Side-chain preferences of a nanobody modelled against a bacterial ACT domain

An isoleucine on a β-strand, offering a hydrophobic surface among asparagines and glutamates, was the most distinctive residue of the site studied here. The target was an amino acid-binding ACT domain-containing protein from Alteromonadaceae, and the binder was a nanobody. Every structure was computed and every binding outcome inferred from those models, with nothing measured.

Target sequence: MTHTINLIAQSRPETMERVLRVVRHRGFALNAVEMKNCDQSNTVNIQLTVSGERPISNLEHQLKKLYDVTELELNSALSQSAVAMNA

Starting nanobody: QVQLQESGGGLVQAGGSLRLSCTVSGRTSGYYYTGWFRQAAGKGREFVAAMLWDFGTTYHTDSVKGRFTISKDSAKNTMYLQMNSLKPEDTAVYYCAHLSSLSGKYDESRYDNWGQGTQVTVSS

A model of the two together, with the target as the first chain:
């Protein structure tokens, strides 16, 4: 089952490494990662695409516990629409 | 601080097409939803579509899937709603709105900034 996780975190050198370490420790396959910095707020926006048969709630809860992560949204494959095309 | 301005509404025949625009100012980039809602006369405001700006991920209500397409022009900070195969029941005031959180994209009460609305009228 494929899940999309959107998160907002403080932009620190170790932030992405910590996020990816949690994905690995929870045993999910990492299918895609996108990251965009926001210089004005000193935050980083991260979109993870992960897959696995394990309960996704465990990954969600562990990512929420990371000090740097301030917001997180989980979307499953059933709720995901097509990516918007740029005009 | 975030300001939104809709344009592109009007009168159109059933089966026709219309493109709405929503220009967003006061935010240069960021992780947020920009959404379209609509309100028919005498009814509450209902969710139509939303886009997670930075990544272009989109969500549509079931009644408009396949007919409405949300897109953006990042250089102009403008979101579009392309409405095809319009039906009289699509007649409403269309609003764009901004949500500065990752949760609540379907929930009107979670959106913190709204445009003035633009009328779309679909005649039979």
């Amino acid at each position: 089952m494929t899940h999309t996780i959107n998160l907002i975190a403080q932009s620190r050198p170790e932030t992405m490494e910590r996020v990816l370490r949690v994905v690995r420790h929870r045993g999910f396959a990492l299918n895609a990662v996108e990251m965009k910095n926001c210089d004005q707020s000193n935050t980083v926006n991260i979109q993870l695409t992960v897959s696995g048969e394990r309960p996704i709630s465990n990954l969600e809860h562990q990512l929420k516990k990371l000090y740097d992560v301030t917001e997180l949204e989980l979307n499953s494959a059933l709720s995901q629409s097509a990516v918007a095309m740029n005009a | 601080q975030v300001q939104l301005q809709e344009s592109g509404g009007g009168l159109v025949q059933a089966g026709g097409s219309l493109r709405l625009s929503c220009t967003v100012s006061g935010r240069t980039s960021g992780y947020y939803y920009t959404g379209w809602f609509r309100q028919a006369a005498g009814k509450g405001r209902e969710f139509v579509a939303a886009m997670l700006w930075d990544f272009g991920t989109t969500y549509h209500t079931d009644s408009v899937k396949g007919r409405f397409t949300i897109s953006k022009d990042s250089a102009k900070n403008t979101m579009y709603l392309q409405m095809n195969s319009l039906k009289p029941e699509d007649t409403a005031v269309y609003y764009c709105a901004h949500l500065s959180s990752l949760s609540g994209k379907y929930d009107e009460s979670r959106y913190d900034n709204w445009g003035q609305g633009t009328q779309v009228t679909v005649s039979s």

Numbering runs sequentially along each chain and follows no antibody scheme. All substitutions were in the nanobody, whose starting sequence served as the first lead.

1. Changing tyrosine 33 to glutamine and serine 101 to tyrosine was predicted to be strongly deleterious. Tyr33 in CDR1 had lain against target Glu73 and hydrogen-bonded to it, while Ser101 in CDR3 had bonded to target Glu71. The variant could not be placed reliably, so disruption of these hydroxyl-to-carboxylate pairings was only a plausible explanation.

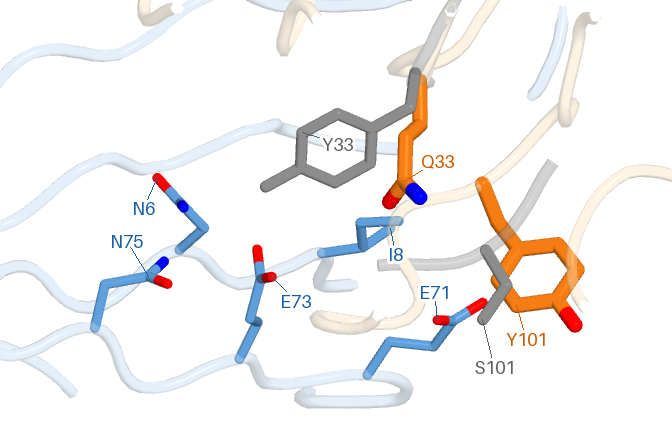
Tyrosine 33 to glutamine and serine 101 to tyrosine, overlaid on the earlier pose, with old side chains gray, new ones orange and target residues, including Glu71 and Glu73, blue. Dashes in these pictures mark polar contacts in a single prediction; the discussion ignores those that don't recur across predictions.

2. With tyrosine 31 changed to phenylalanine and lysine 105 to arginine, predicted binding was reduced. Tyr31 in CDR1 had hydrogen-bonded to target Asn6 and the backbone of target Ile46. Lys105 in CDR3 had formed a salt bridge with target Glu73 and a hydrogen bond with target Asn75. No dependable pose emerged, but the missing hydroxyl or the broader guanidinium group may have upset these bonds.

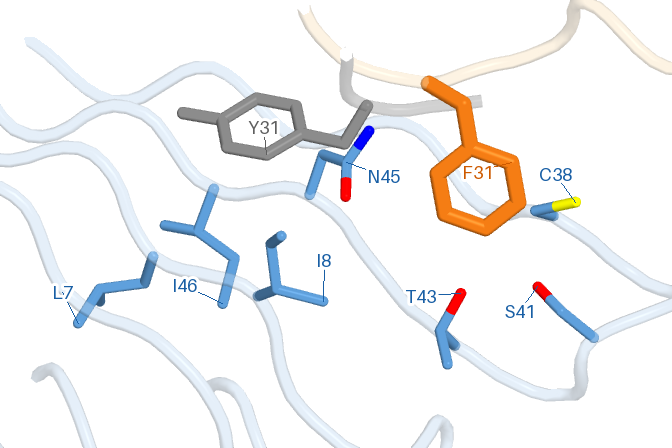
Tyrosine 31 to phenylalanine, near target Leu7, Ile8, Asn45 and Ile46.

3. Converting aspartate 54 to glutamate and leucine 102 to valine made the modelled interaction much weaker. Asp54 in CDR2 had engaged target Lys36 and Asn45, and Leu102 in CDR3 had covered target Asn6, Leu7, Ile8, Glu71 and Leu72. The new arrangement was uncertain. Glutamate may have overreached its hydrogen-bond partner, or valine may have been too short to span the patch.

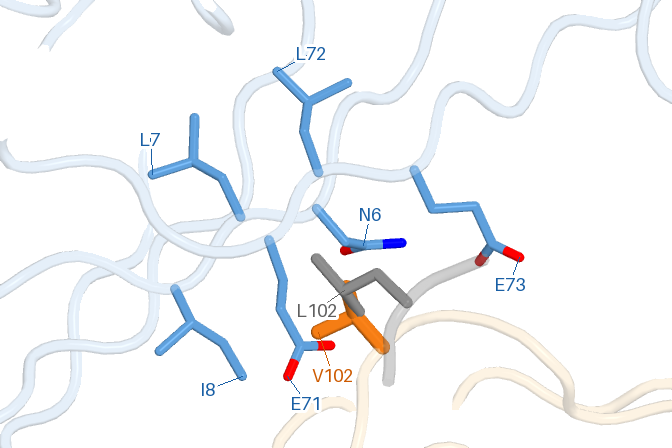
Leucine 102 to valine, with target Asn6, Leu7, Ile8, Glu71 and Leu72.

4. The substitutions threonine 28 to asparagine, threonine 57 to valine and serine 101 to proline were predicted to be highly damaging. Thr28 in CDR1 had only grazed target Gln40, whereas Thr57 in CDR2 and Ser101 had hydrogen-bonded to target Gln47 and Glu71, respectively. Valine and proline lack the necessary hydroxyls, a possible cause that could not be checked without a credible pose.

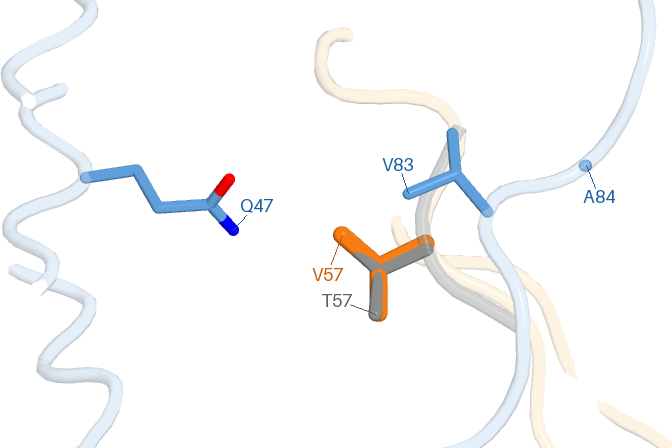
Threonine 57 to valine, overlaid on the earlier pose beside target Gln47, Val83 and Ala84.

5. A design taking tyrosine 31 to leucine, phenylalanine 55 to leucine and serine 101 to alanine was expected to be a far weaker binder. Phe55 in CDR2 had rested across target Glu34, Lys36, Asn45, Ile46 and Gln47, showing how a flat ring can cover a largely polar sheet. Two rings and the serine hydroxyl disappeared together, and the model was too uncertain to apportion the loss.

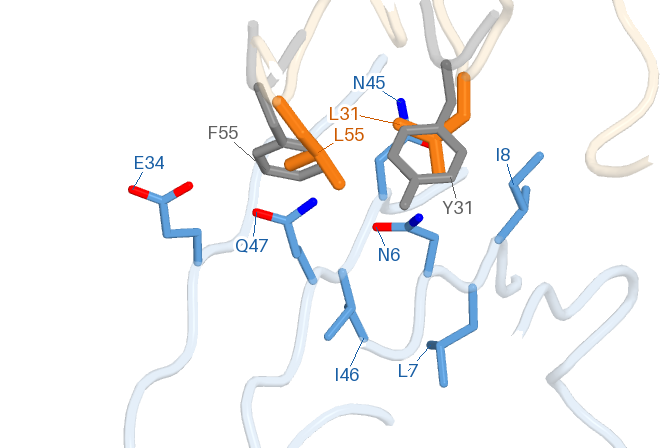
Tyrosine 31 to leucine and phenylalanine 55 to leucine, overlaid on the earlier pose near target Asn6, Ile8, Glu34 and Gln47.

6. Changing tyrosine 31 to isoleucine, phenylalanine 55 to leucine and glycine 56 to glutamate greatly reduced predicted binding. Gly56 in CDR2 had shared a main-chain hydrogen bond with target Ala84. No trustworthy pose resulted, though the loss of both aromatic surfaces, or of glycine's backbone freedom, could have contributed.

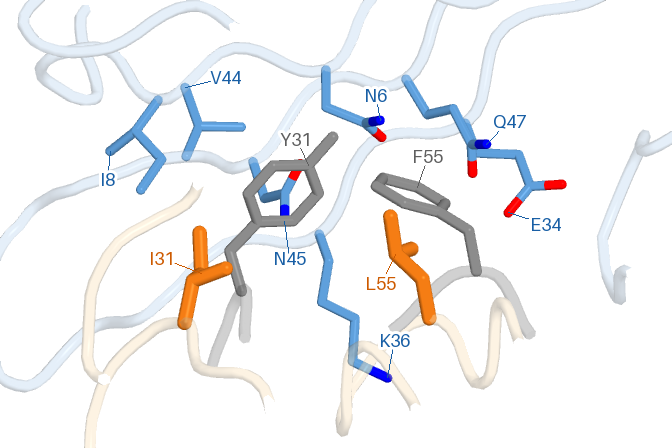
Phenylalanine 55 to leucine and tyrosine 31 to isoleucine, with target Asn6, Ile8, Glu34, Lys36 and Gln47.

7. The combination of aspartate 54 to leucine, leucine 102 to lysine and lysine 105 to arginine was predicted to be severely deleterious. The new contacts were unresolved. Leucine could not reproduce the aspartate side chain's bond to target Asn45, and a charge at binder position 102 probably suited target Leu7 and Ile8 poorly.

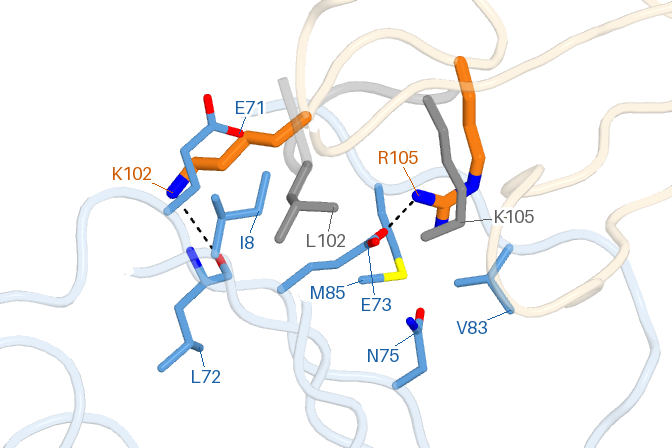
Leucine 102 to lysine and lysine 105 to arginine, near target Ile8, Glu71, Glu73 and Asn75.

8. Converting threonine 28 to arginine and aspartate 112 to valine was predicted to be beneficial, and this design became the current lead. Arg28 gave up the faint contact with target Gln40, and position 112 in CDR3 had no persistent partner before or after. Binder Asp73 came to rest on target Asn86, while binder Tyr31 lost its packing against target Leu7, Ile8 and Asn45. These contacts did not readily explain the gain.

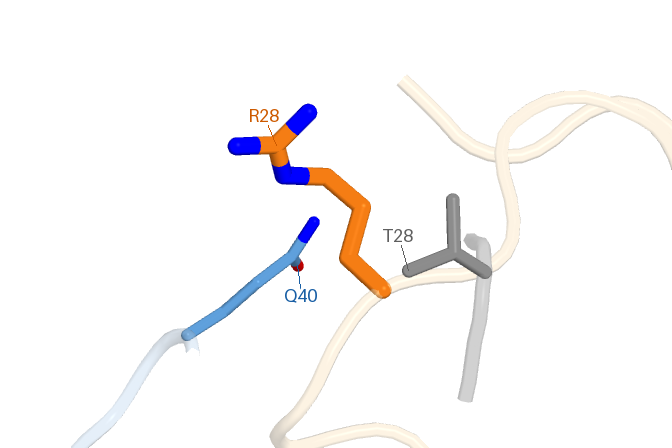
Threonine 28 to arginine near target Gln40, with the old binder overlaid on the new pose.

9. With leucine 102 changed to isoleucine and serine 103 to arginine, the modelled interaction became weaker. In a shifted pose, Ile102 reached target Leu72 but lost contact with target Leu7 and the backbone hydrogen bond to target Glu71. Its CDR3 neighbour at 103 went from brushing target Glu71 to brushing target Leu72, and binder Asp73 left target Asn86. The loop may have been seated less well in this setting.

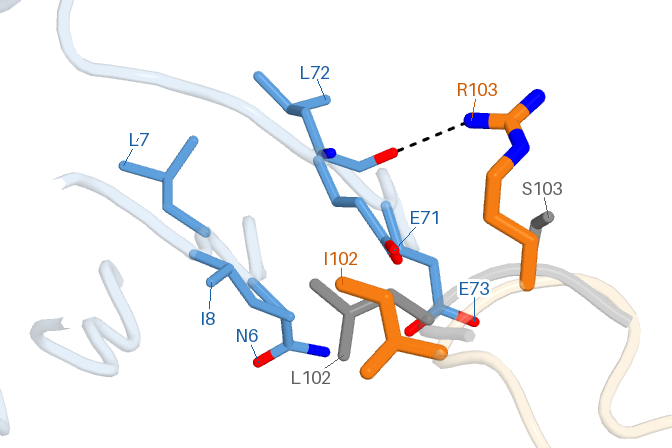
Leucine 102 to isoleucine and serine 103 to arginine, with target Leu7, Ile8, Glu71 and Leu72.

10. The substitutions serine 29 to glycine and aspartate 54 to tyrosine were predicted to be damaging. Position 29 in CDR1 traded packing against target Cys38 for a backbone bond to target Gln40. Tyr54 lay against target Lys36 and Asn45 without the former hydrogen bond to Asn45, which may have cost more than the packing supplied. Elsewhere, binder Tyr59 gained contact with target Gln80, and binder Asp73 parted from target Asn86.

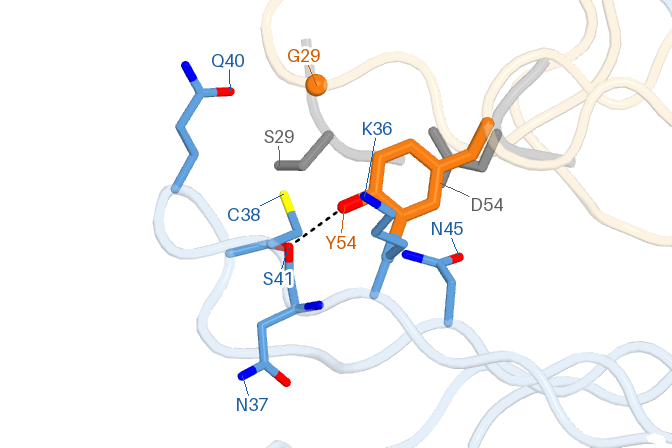
Aspartate 54 to tyrosine and serine 29 to glycine, near target Lys36, Cys38, Gln40 and Asn45.

11. Changing tyrosine 33 to leucine and aspartate 54 to tryptophan sharply reduced predicted binding. Both original side chains had supplied hydrogen bonds, to target Glu73 and Asn45 respectively. The complex was poorly defined, but the result was consistent with these polar partners favoring polar groups over hydrophobic bulk.

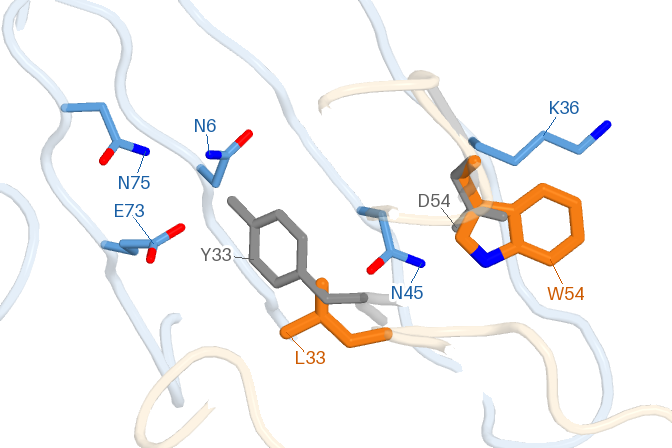
Aspartate 54 to tryptophan and tyrosine 33 to leucine, with target Lys36, Asn45 and Glu73.

12. A design taking tyrosine 59 to serine and leucine 102 to tryptophan was expected to be a much weaker binder. Tyr59 in CDR2 had bonded to target Asn75 and leaned on both it and target Ser79. Serine may have lacked the reach, or tryptophan may have crowded the patch around target Ile8. No reliable pose was available to distinguish the two.

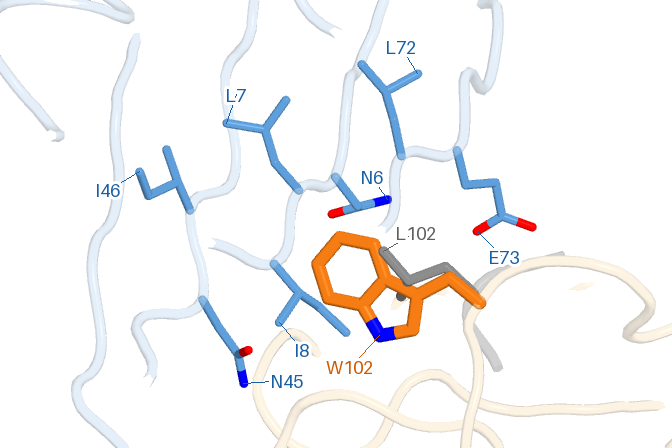
Leucine 102 to tryptophan, near target Asn6, Leu7, Ile8 and Leu72.

13. The combination of tryptophan 53 to leucine, serine 100 to arginine and leucine 102 to isoleucine was predicted to be advantageous, and all three entered the current lead. The pose shifted, with Ile102 covering target Asn6, Leu7, Ile8, Glu71 and Leu72 and, unlike in design 9, keeping the backbone bond to Glu71. Position 53 in CDR2 still had no lasting contact, and position 100 in CDR3 lost a marginal one with target Glu71. Binder Ser103 replaced binder Tyr33 in packing against target Glu73, and binder Asp73 left target Asn86. Isoleucine could evidently be accommodated, but no single substitution could be credited.

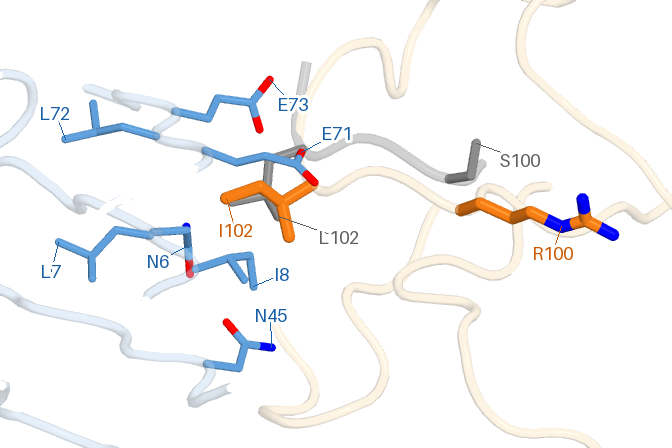
Leucine 102 to isoleucine and serine 100 to arginine, with target Asn6, Leu7, Ile8, Glu71 and Leu72.

14. With serine 103 changed to arginine and tyrosine 106 to arginine, predicted binding was improved, and both were carried into the current lead. Where Ser103 had lain against target Glu73, Arg103 rested on target Leu72 and hydrogen-bonded to its backbone, despite the nearby positive charge of target Lys64. Position 106 in CDR3 had no regular partner in either form. The new bond, or added positive charge near the target's glutamates, may have helped. Since design 9 also contained Ile102 and Arg103, their value seemed to depend on the surrounding sequence.

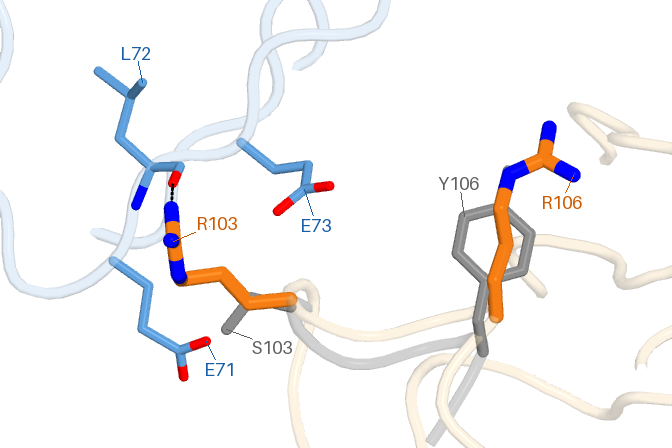
Serine 103 to arginine and tyrosine 106 to arginine, with target Glu71, Leu72 and Glu73.

15. Converting isoleucine 102 to threonine and glycine 104 to proline was predicted to be strongly deleterious. Ile102 had covered the patch around target Ile8, while Gly104 in CDR3 had scarcely met target Glu73. The variant had no well-defined placement. Threonine may have offered too little hydrophobic surface, or proline may have distorted the loop.

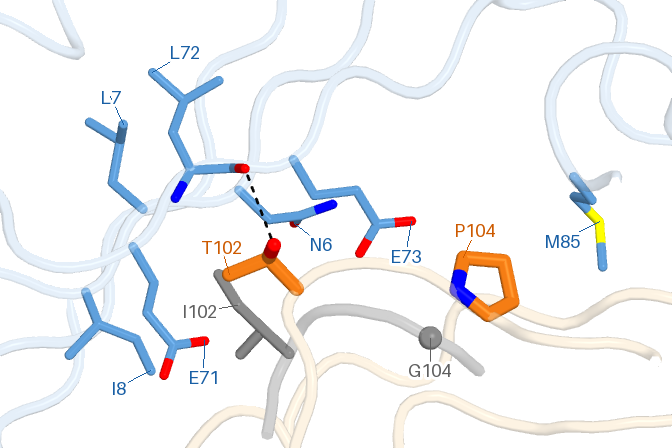
Isoleucine 102 to threonine and glycine 104 to proline, near target Leu7, Ile8, Leu72 and Glu73.

16. Changing leucine 52 to tyrosine and aspartate 54 to glutamate weakened the modelled interaction. Leu52 in CDR2 had only skimmed target Asn6 and Gln47, whereas Tyr52 pressed against target Asn6 and Asn45 and bonded to the latter. Glu54 touched target Lys36 and Asn45 but lacked aspartate's hydrogen bond. As the pose moved, binder Ser101 lost its bond to target Glu71, Ile102 exchanged target Leu7 for Glu73, and Arg103 stopped packing against target Leu72. New contacts in CDR2 appeared to come at the expense of CDR3.

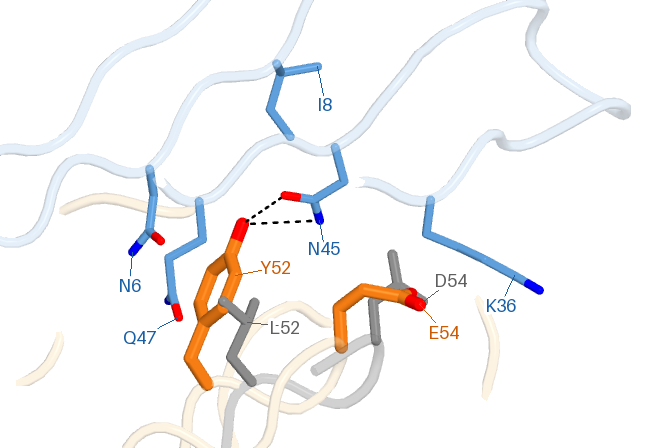
Leucine 52 to tyrosine and aspartate 54 to glutamate, with target Asn6, Lys36, Asn45 and Gln47.

17. The substitutions threonine 57 to glutamine and arginine 103 to tryptophan were predicted to be highly damaging. Thr57 had hydrogen-bonded to target Gln47, and Arg103 to the backbone of target Leu72. Although the new geometry remained unclear, glutamine may have been too long for the first bond, or tryptophan too rigid and bulky for the second.

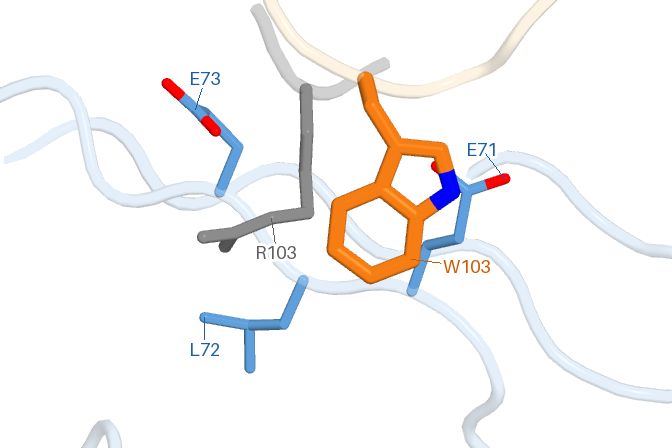
Arginine 103 to tryptophan, overlaid on the earlier pose beside target Glu71, Leu72 and Glu73.

Design 14 was the best overall and was expected to be a far stronger binder than the starting nanobody, although its interface was modelled with only moderate confidence. Its new residues were Arg28, Leu53, Arg100, Ile102, Arg103, Arg106 and Val112.

Final nanobody: QVQLQESGGGLVQAGGSLRLSCTVSGRRSGYYYTGWFRQAAGKGREFVAAMLLDFGTTYHTDSVKGRFTISKDSAKNTMYLQMNSLKPEDTAVYYCAHLRSIRGKRDESRYVNWGQGTQVTVSS

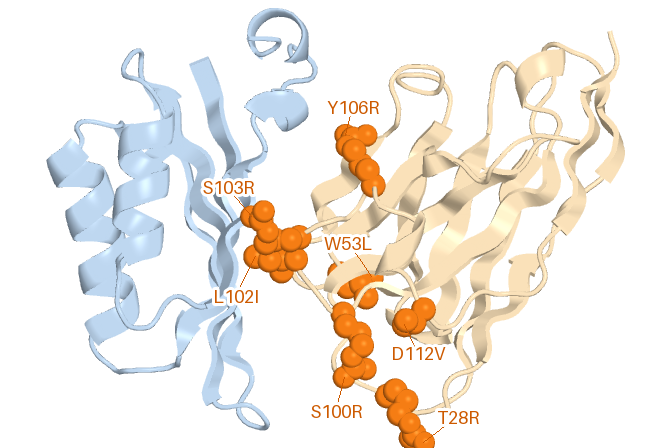
The whole final complex, with the target pale blue, the binder pale orange and side chains that differ from the start as orange spheres.

Taken together, the predictions favored a binder that met the target's strands mainly through CDR2 and CDR3. Binder position 102 suited a medium-sized aliphatic side chain, leucine or isoleucine, lying over target Leu7 and Ile8 with its backbone bonded to target Glu71. Around it, the favored design placed hydrogen-bond donors: Ser101 for target Glu71, Arg103 for the backbone of target Leu72, and a positively charged Lys105 for target Glu73 and Asn75. In CDR2 it kept the short, polar Asp54 and Thr57 for target Asn45 and Gln47, the Phe55 ring across the sheet, and Tyr59 against target Asn75. CDR1 contributed Tyr32 against target Ile8. Every improvement also made the binder more positive, though added charge did not ensure a gain.

The predictions disfavored designs that enlarged binder Asp54, removed the rings at positions 31, 33, 55 or 59, replaced Thr57, Ser101 or Lys105, introduced proline into CDR3, or made position 102 smaller, polar, charged or very bulky. Because every design combined substitutions, these preferences remained inferences about the individual positions.